Fitting a nanobody to a bacterial acyl-CoA-binding protein

Aromatic rings, aliphatic side chains and an acidic group lie close together at this site, on helices and a loop of a bacterial acyl-CoA-binding protein. A binder must cover the nonpolar surface without crowding it or stranding polar groups away from water.

Target sequence: MSDLDTRFAKARKDVQQLSMPLSASSRLELYALFRQATEGDIRSNPPRFNDIIGWHRYDARERLKGMAKHDAKEQYIELVNRLKNAETW

Starting nanobody: EVQLVESGGGLVQAGESLRLSCAASGSVIRTSVVGWYRQPPGKQREGVAAILGDKAIKYAESVKGRFAISKANAKNTVYLQMNSLRPEDTAVYYCKVDTLTEGYWGQGTQVTVSS

Modelled complex:
């Protein structure tokens, strides 16, 4: 397992252990980075008209199109670290 | 509180075009799911087109290639260009703006397409 993969796995674990509710914006960013890191570019069509949460998830992933998986892992780790730091104090 | 005002509806002949506009009173168009729905006579309201951000766009199959949704974030306005109109496009057309937490509807504008 690479150093990056080990750090990414730890970040996934750490995010589950955060004690506070995340903002909608943070949840979308974590979701989109995770999917980009594990699956690469989004390939699905937009969701049904009335699936508002699905639209926001789709848009968040669209914004990451072209990002390499390793870059998405690094950005995911960085975001989790920022969220952990916001909980100190 | 967001108010939506549709305009651009009317009576046209089949094959003609109309452009609908929806102006929002708040600065919500950039960050919301914005769309057009229609209610044909005697039928349930159905989705026509929707957009979020710059590239997340969906059309109903019945309007693909004929209708185009667009927006002007600076004017807080969304548009529906309707080309090659058919009698079955006759409906009240509604603008809808959905934030993550709330949905807002316009009052609707009548589009009537005669053969």
């Amino acid at each position: 397992m690479s150093d990056l993969d080990t750090r990414f796995a730890k970040a996934r674990k750490d995010v589950q252990q955060l004690s506070m509710p995340l903002s909608a914006s943070s949840r979308l960013e974590l979701y989109a980075l995770f999917r980009q890191a594990t699956e690469g570019d989004i390939r699905s069509n937009p969701p049904r008209f009335n699936d508002i949460i699905g639209w926001h998830r789709y848009d968040a992933r669209e914004r990451l199109k072209g990002m390499a998986k390793h870059d998405a892992k690094e950005q995911y780790i960085e975001l989790v670290n920022r969220l952990k730091n916001a909980e100190t104090w | 509180e967001v108010q939506l005002v549709e305009s651009g509806g009317g009576l046209v002949q089949a094959g003609e075009s109309l452009r609908l506009s929806c102006a929002a009173s708040g600065s919500v168009i950039r960050t919301s799911v914005v769309g057009w729905y229609r209610q044909p006579p005697g039928k349930q309201r159905e989705g026509v087109a929707a957009i979020l951000g710059d590239k997340a766009i969906k059309y109903a199959e019945s309007v693909k290639g004929r209708f185009a949704i667009s927006k002007a974030n600076a004017k807080n306005t969304v548009y529906l260009q309707m080309n090659s109109l058919r009698p079955e496009d006759t409906a009240v057309y509604y603008c809808k703006v959905d934030t993550l937490t709330e949905g807002y509807w316009g009052q609707g504008t009548q589009v009537t397409v005669s053969s």

Numbering runs sequentially along each chain, following no antibody scheme. Nothing here is measured in a laboratory; all structures and outcomes are computed.

Initially, the nanobody's Val33 in CDR1, and Ala50, Leu52, Ala56 and Lys58 in CDR2, gather around the target's Trp55. Framework Tyr37 meets the target's Phe49, while Asp98 and Leu100 in CDR3 meet the target's Ile52 and His56 respectively. Each mutant is made from and compared with the best design so far, and its edits are kept only if it does better.

If the binder takes on Thr31Ile in CDR1 and Ile57Glu in CDR2, its engagement with the target will likely be greatly impaired. The original residues only graze the target, at His56 and at Pro46 and Trp55 respectively. The mutant has no reliable pose, and such marginal contacts do not explain the loss.

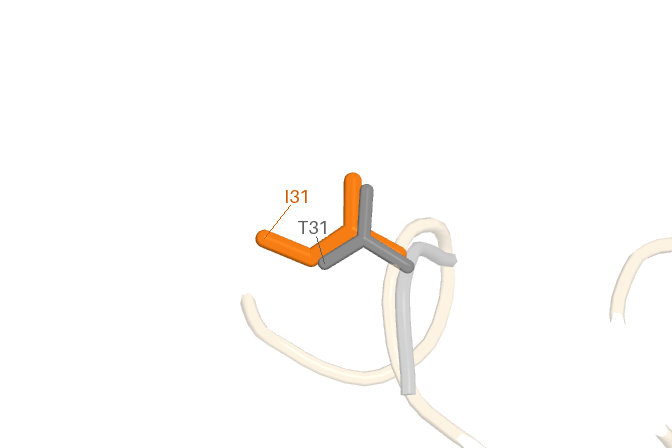
Thr31Ile laid onto the earlier pose, old side chain gray and new orange, with no target residue (blue in these close-ups) near enough to draw. These views use one predicted model apiece and draw its polar contacts as dashes; some don't hold up in repeat predictions, and the text doesn't count them.

The predicted grip of the Lys58Asp, Leu100Phe mutant loosens sharply. Lys58 had lain along the target's Pro46, Pro47, Phe49 and Trp55, a surface that short, charged aspartate probably cannot cover. Phenylalanine also adds bulk beside the target's His56, but with no dependable pose the effects cannot be separated.

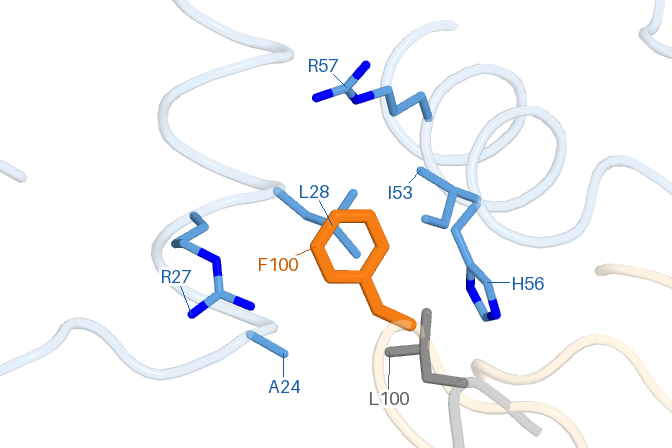
Leu100Phe with target residues including Ala24, Leu28 and His56.

If the binder undergoes Ala50Leu and Leu100Asn, its complex is expected to form far less readily. Its placement becomes uncertain. Leucine may be too large where Ala50 sits against the target's Phe49 and Trp55, and asparagine makes the contact with the target's His56 polar.

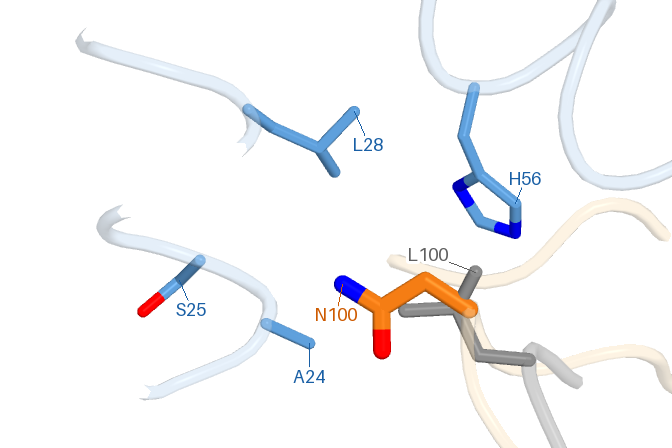
Leu100Asn with the target's Ala24, Ser25, Leu28 and His56.

With Ala56Phe and Lys58Leu, engagement will likely be impaired, and no clear pose emerges. A ring may crowd the target's Trp55 and Tyr58, where Ala56 rested, while leucine lacks lysine's reach and charge.

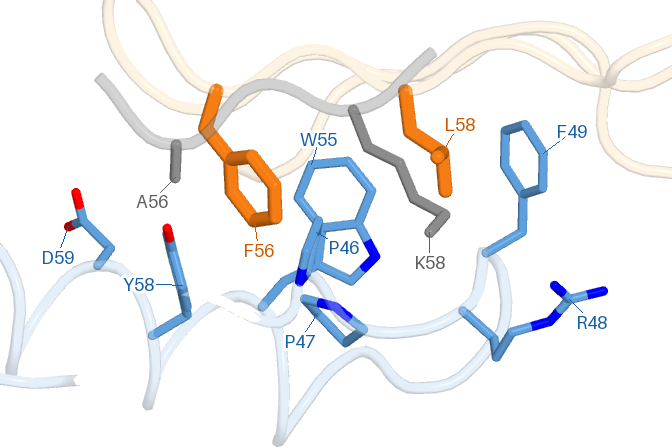
Lys58Leu and Ala56Phe with target residues including Phe49, Trp55 and Tyr58.

The modelled grip of the Ile57Trp, Lys58Ile mutant loosens. Trp57 hardly reaches the target, like the isoleucine before it. Ile58 keeps the target's Phe49 and Trp55 but loses both prolines, and the binder's Tyr37 leaves Phe49. New contacts from the binder's Val33 and Leu100 apparently do not compensate.

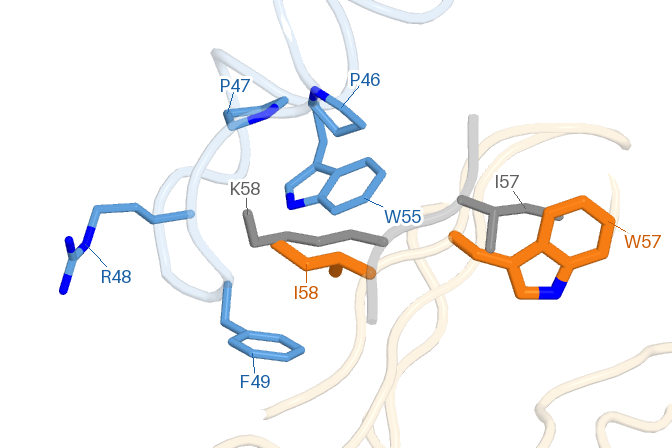
Lys58Ile and Ile57Trp with target residues including Pro46, Pro47, Phe49 and Trp55.

If the binder undergoes Leu52Ala and Leu100Ile, its complex is predicted to form more readily. Ala52 gives up the target's His56 but retains Trp55 and Asp59, while Ile100 extends from His56 to the target's Ala24, Ser25 and Leu28. His56 also gains packing from the binder's Val33 and backbone hydrogen bonds with its Asp98 and Thr99, although the binder's Ala56 leaves Trp55. Removing bulk may let CDR3 settle closer, but neither edit is tested alone. Both are kept.

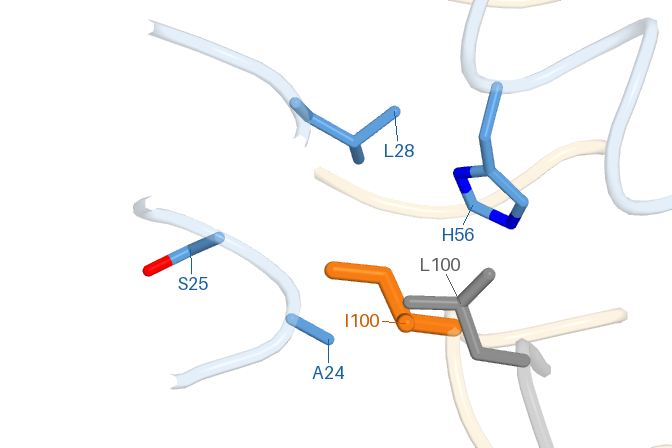
Leu100Ile with the target's Ala24, Ser25, Leu28 and His56.

Taking on Ala52Arg, Lys58Arg, Asp98Lys and Ile100Pro will likely impair engagement severely. No convincing pose remains. Arginine restores bulk beside the target's Trp55, a charge reverses beside its Ile52, and proline may distort the loop that bonds to its His56; any could be responsible.

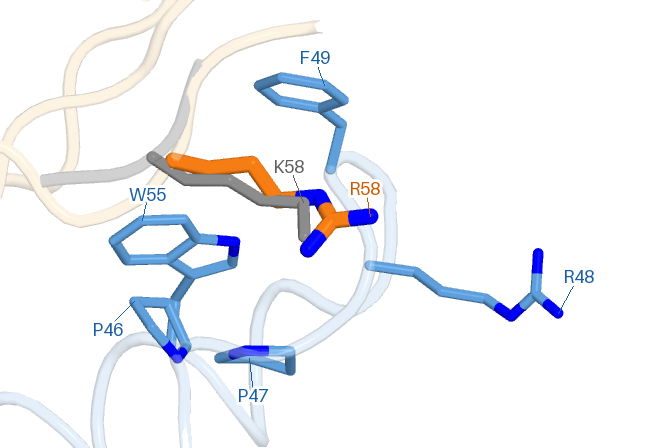
Lys58Arg laid onto the earlier pose, with target residues including Pro47, Phe49 and Trp55.

The computed grip of the Asp98Gly, Ile100Leu mutant tightens. Gly98 loses aspartate's contact with the target's Ile52 but keeps the backbone hydrogen bond to His56, so shedding a charge beside a nonpolar group may help. The restored Leu100 touches the same target residues as isoleucine did, showing that this reach is not peculiar to isoleucine. The binder's Lys58 trades packing on the target's Pro47 for a hydrogen bond to its backbone. Both edits carry forward.

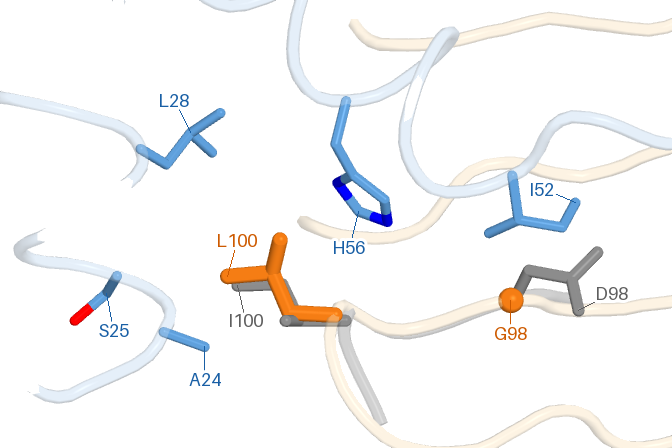
Ile100Leu and Asp98Gly with the target's Ala24, Ser25, Leu28, Ile52 and His56.

With Ser32Leu, Val33Met, Ala50Leu and Ile57Trp, the complex is expected to form much less readily. All four add bulk, and the pose is unresolved. Crowding seems likeliest at the binder's Val33 and Ala50, which already press on the target's Trp55, whereas the other two positions lie at the fringe.

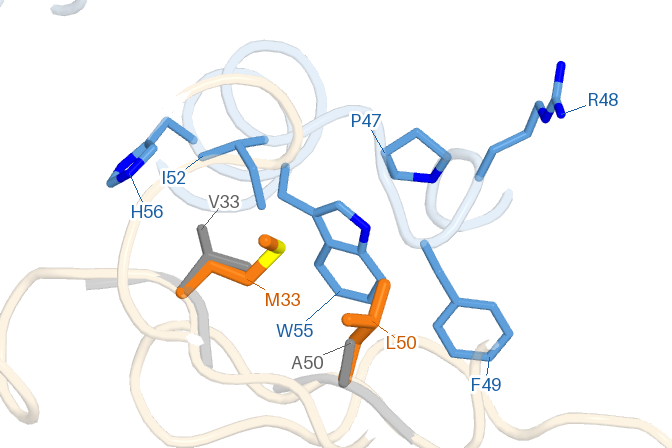
Val33Met and Ala50Leu laid onto the earlier pose, with target residues including Phe49, Trp55 and His56.

If the binder takes on Ser32Asp, Val33Met, Lys96Arg and Thr99Ile, engagement will likely be badly impaired. The binder's Ser32 and Lys96 made only glancing contacts, but Val33 packed against the target's His56 and Thr99 shared a backbone hydrogen bond with it. Disturbance there is plausible, though no trustworthy pose confirms it.

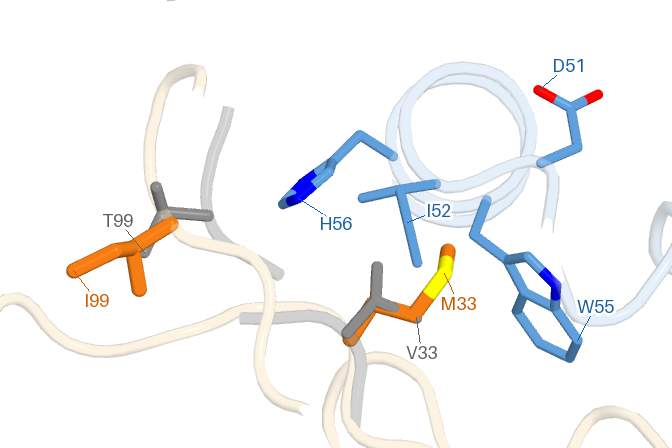
Val33Met and Thr99Ile laid onto the earlier pose, with the target's Asp51, Ile52, Trp55 and His56.

The predicted grip of the Val33Pro, Tyr59Trp mutant loosens greatly, leaving its position undefined. Proline may bend the backbone that holds Val33 against the target's Trp55 and His56. The binder's Tyr59, in CDR2, had only brushed the target's Phe49.

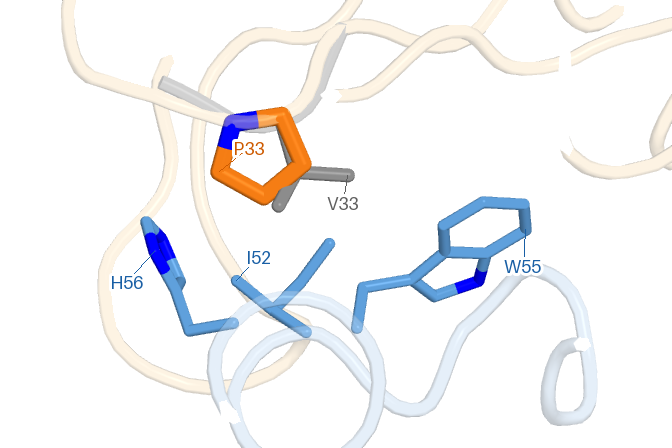
Val33Pro laid onto the earlier pose, with the target's Ile52, Trp55 and His56.

If the binder undergoes Val28Ile, Asp54Glu, Lys55Arg and Ala56Ser, its complex is predicted to form more readily. The first three positions make no lasting target contact before or after. Ser56 keeps alanine's contact with the target's Tyr58 and adds packing and a hydrogen bond to Asp59. A small hydroxyl partnering a carboxylate is the likeliest explanation, though it is not isolated. All four edits are kept.

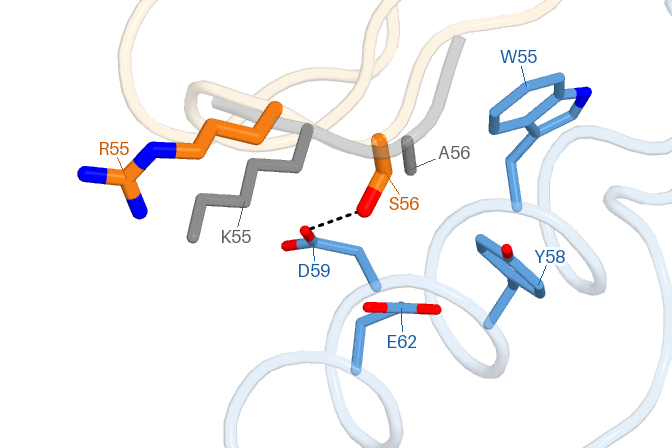
Ala56Ser and Lys55Arg with the target's Trp55, Tyr58, Asp59 and Glu62.

With Ala52Arg and Lys58Glu, engagement will likely be strongly impaired. Arginine might pair with the target's Asp59, yet no credible pose appears, perhaps for lack of room. Glutamate, moreover, cannot donate lysine's hydrogen bond to the backbone of the target's Pro47.

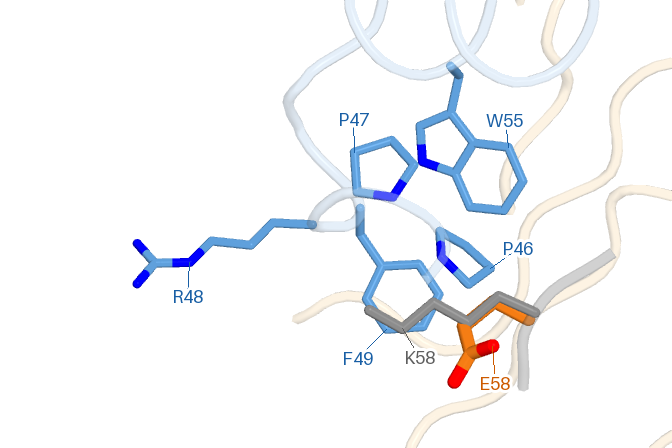
Lys58Glu with target residues including Pro47, Phe49 and Trp55.

The modelled grip of the Thr31Tyr, Lys58Glu mutant loosens. Tyr31, like threonine, merely skims the target's His56. Glu58 still touches the target's Pro46 and Trp55 but loses Phe49 and the Pro47 bond. Those losses probably outweigh a regained contact between the binder's Ala52 and the target's Trp55.

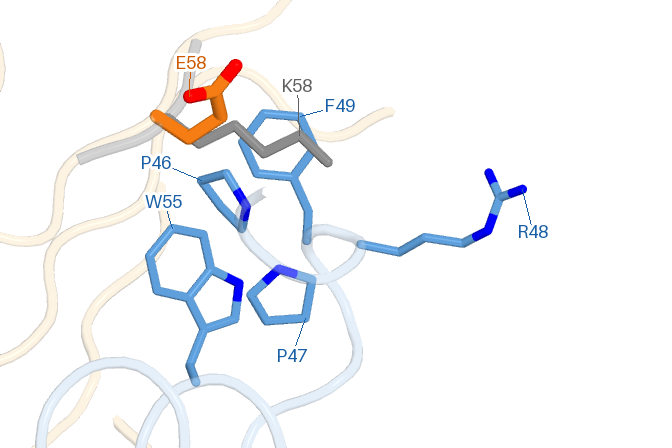
Lys58Glu with target residues including Pro46, Pro47, Phe49 and Trp55.

If the binder undergoes Thr31Asn, Lys58Tyr, Tyr59Val and Thr99Asn, its complex is expected to form far less readily. No firm pose is found. Only Lys58 had substantial contacts, and a rigid ring may be unable to follow its path along the target's loop.

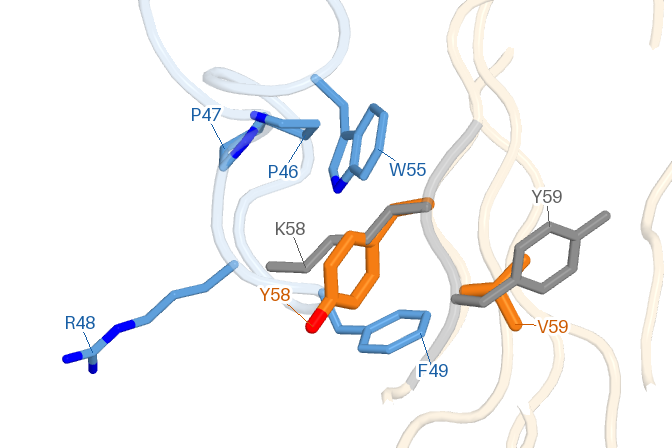
Lys58Tyr and Tyr59Val with target residues including Pro46, Pro47 and Phe49.

Taking on Val33Phe and Ala52Tyr will likely impair engagement greatly. Tyr52 adds the target's Trp55 and His56 to alanine's Asp59 contact, and both it and the backbone of the binder's Leu100 hydrogen-bond to His56. However, Phe33 loses valine's contact with that histidine, and the binder's Ser56 parts from Asp59. The rings appear to gain contacts at the expense of a better fit.

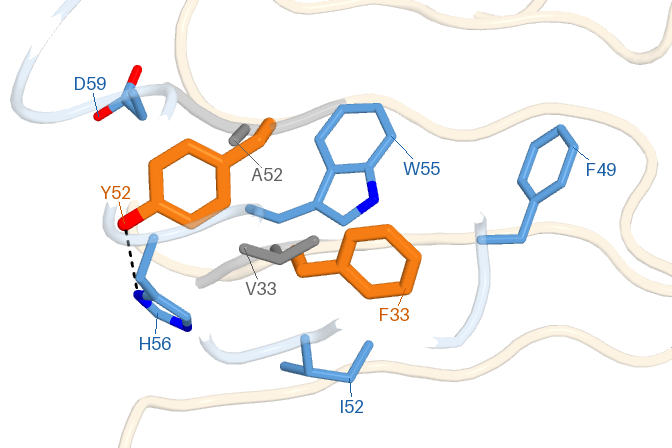
Val33Phe and Ala52Tyr with the target's Phe49, Ile52, Trp55, His56 and Asp59.

The computed grip of the Ala52Thr, Ser56Glu mutant loosens markedly. Both original residues touched the target's Asp59. The pose is uncertain, but glutamate would replace a hydrogen-bond donor with a repelling charge, and branched threonine may add crowding.

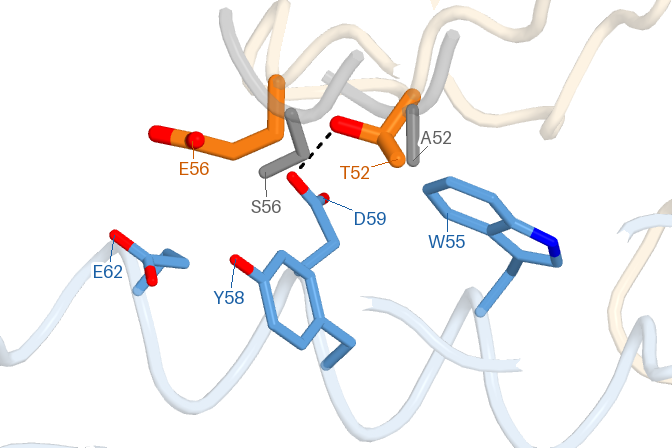
Ser56Glu and Ala52Thr with the target's Trp55, Tyr58, Asp59 and Glu62.

The best design overall carries Val28Ile, Leu52Ala, Asp54Glu, Lys55Arg, Ala56Ser and Asp98Gly, with leucine back at position 100. It is predicted to bind far better than the starting nanobody, with moderate confidence in the modelled interface.

Final nanobody: EVQLVESGGGLVQAGESLRLSCAASGSIIRTSVVGWYRQPPGKQREGVAAIAGERSIKYAESVKGRFAISKANAKNTVYLQMNSLRPEDTAVYYCKVGTLTEGYWGQGTQVTVSS

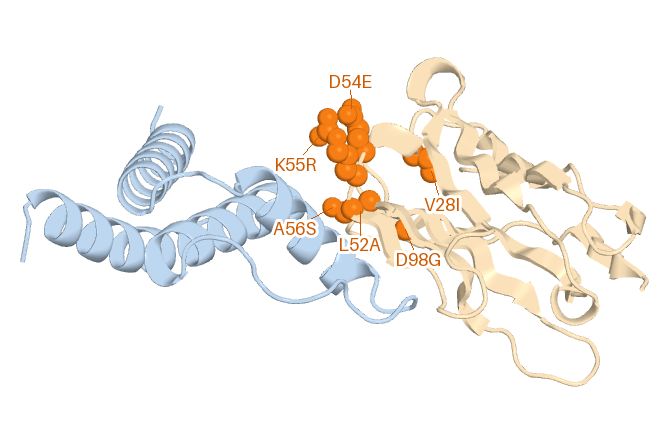
The final complex, target pale blue and binder pale orange, with side chains that differ from the start as orange spheres.

The predictions favor compact binder residues around the target's projecting rings: Val33 against Ile52, Trp55 and His56, Ala50 against Phe49 and Trp55, and Ala52 beside Asp59. The binder's Tyr37 and Ala60 also cover Phe49, with Tyr37 bonding to its backbone. At binder position 58 they favor lysine, whose chain packs along the target's loop and whose amine can bond to the Pro47 backbone. They favor a small donor at binder position 56 for the target's Asp59, glycine at 98 with its backbone bonded to the target's His56, and leucine or isoleucine at 100 for the target's Ala24, Ser25 and Leu28.

Because edits always come in groups, the warnings are inferences. The predictions argue against extra bulk at binder positions 33, 50 and 52, a ring or an acid at 56, any tested replacement of Lys58, and proline or other departures from leucine and isoleucine at 100.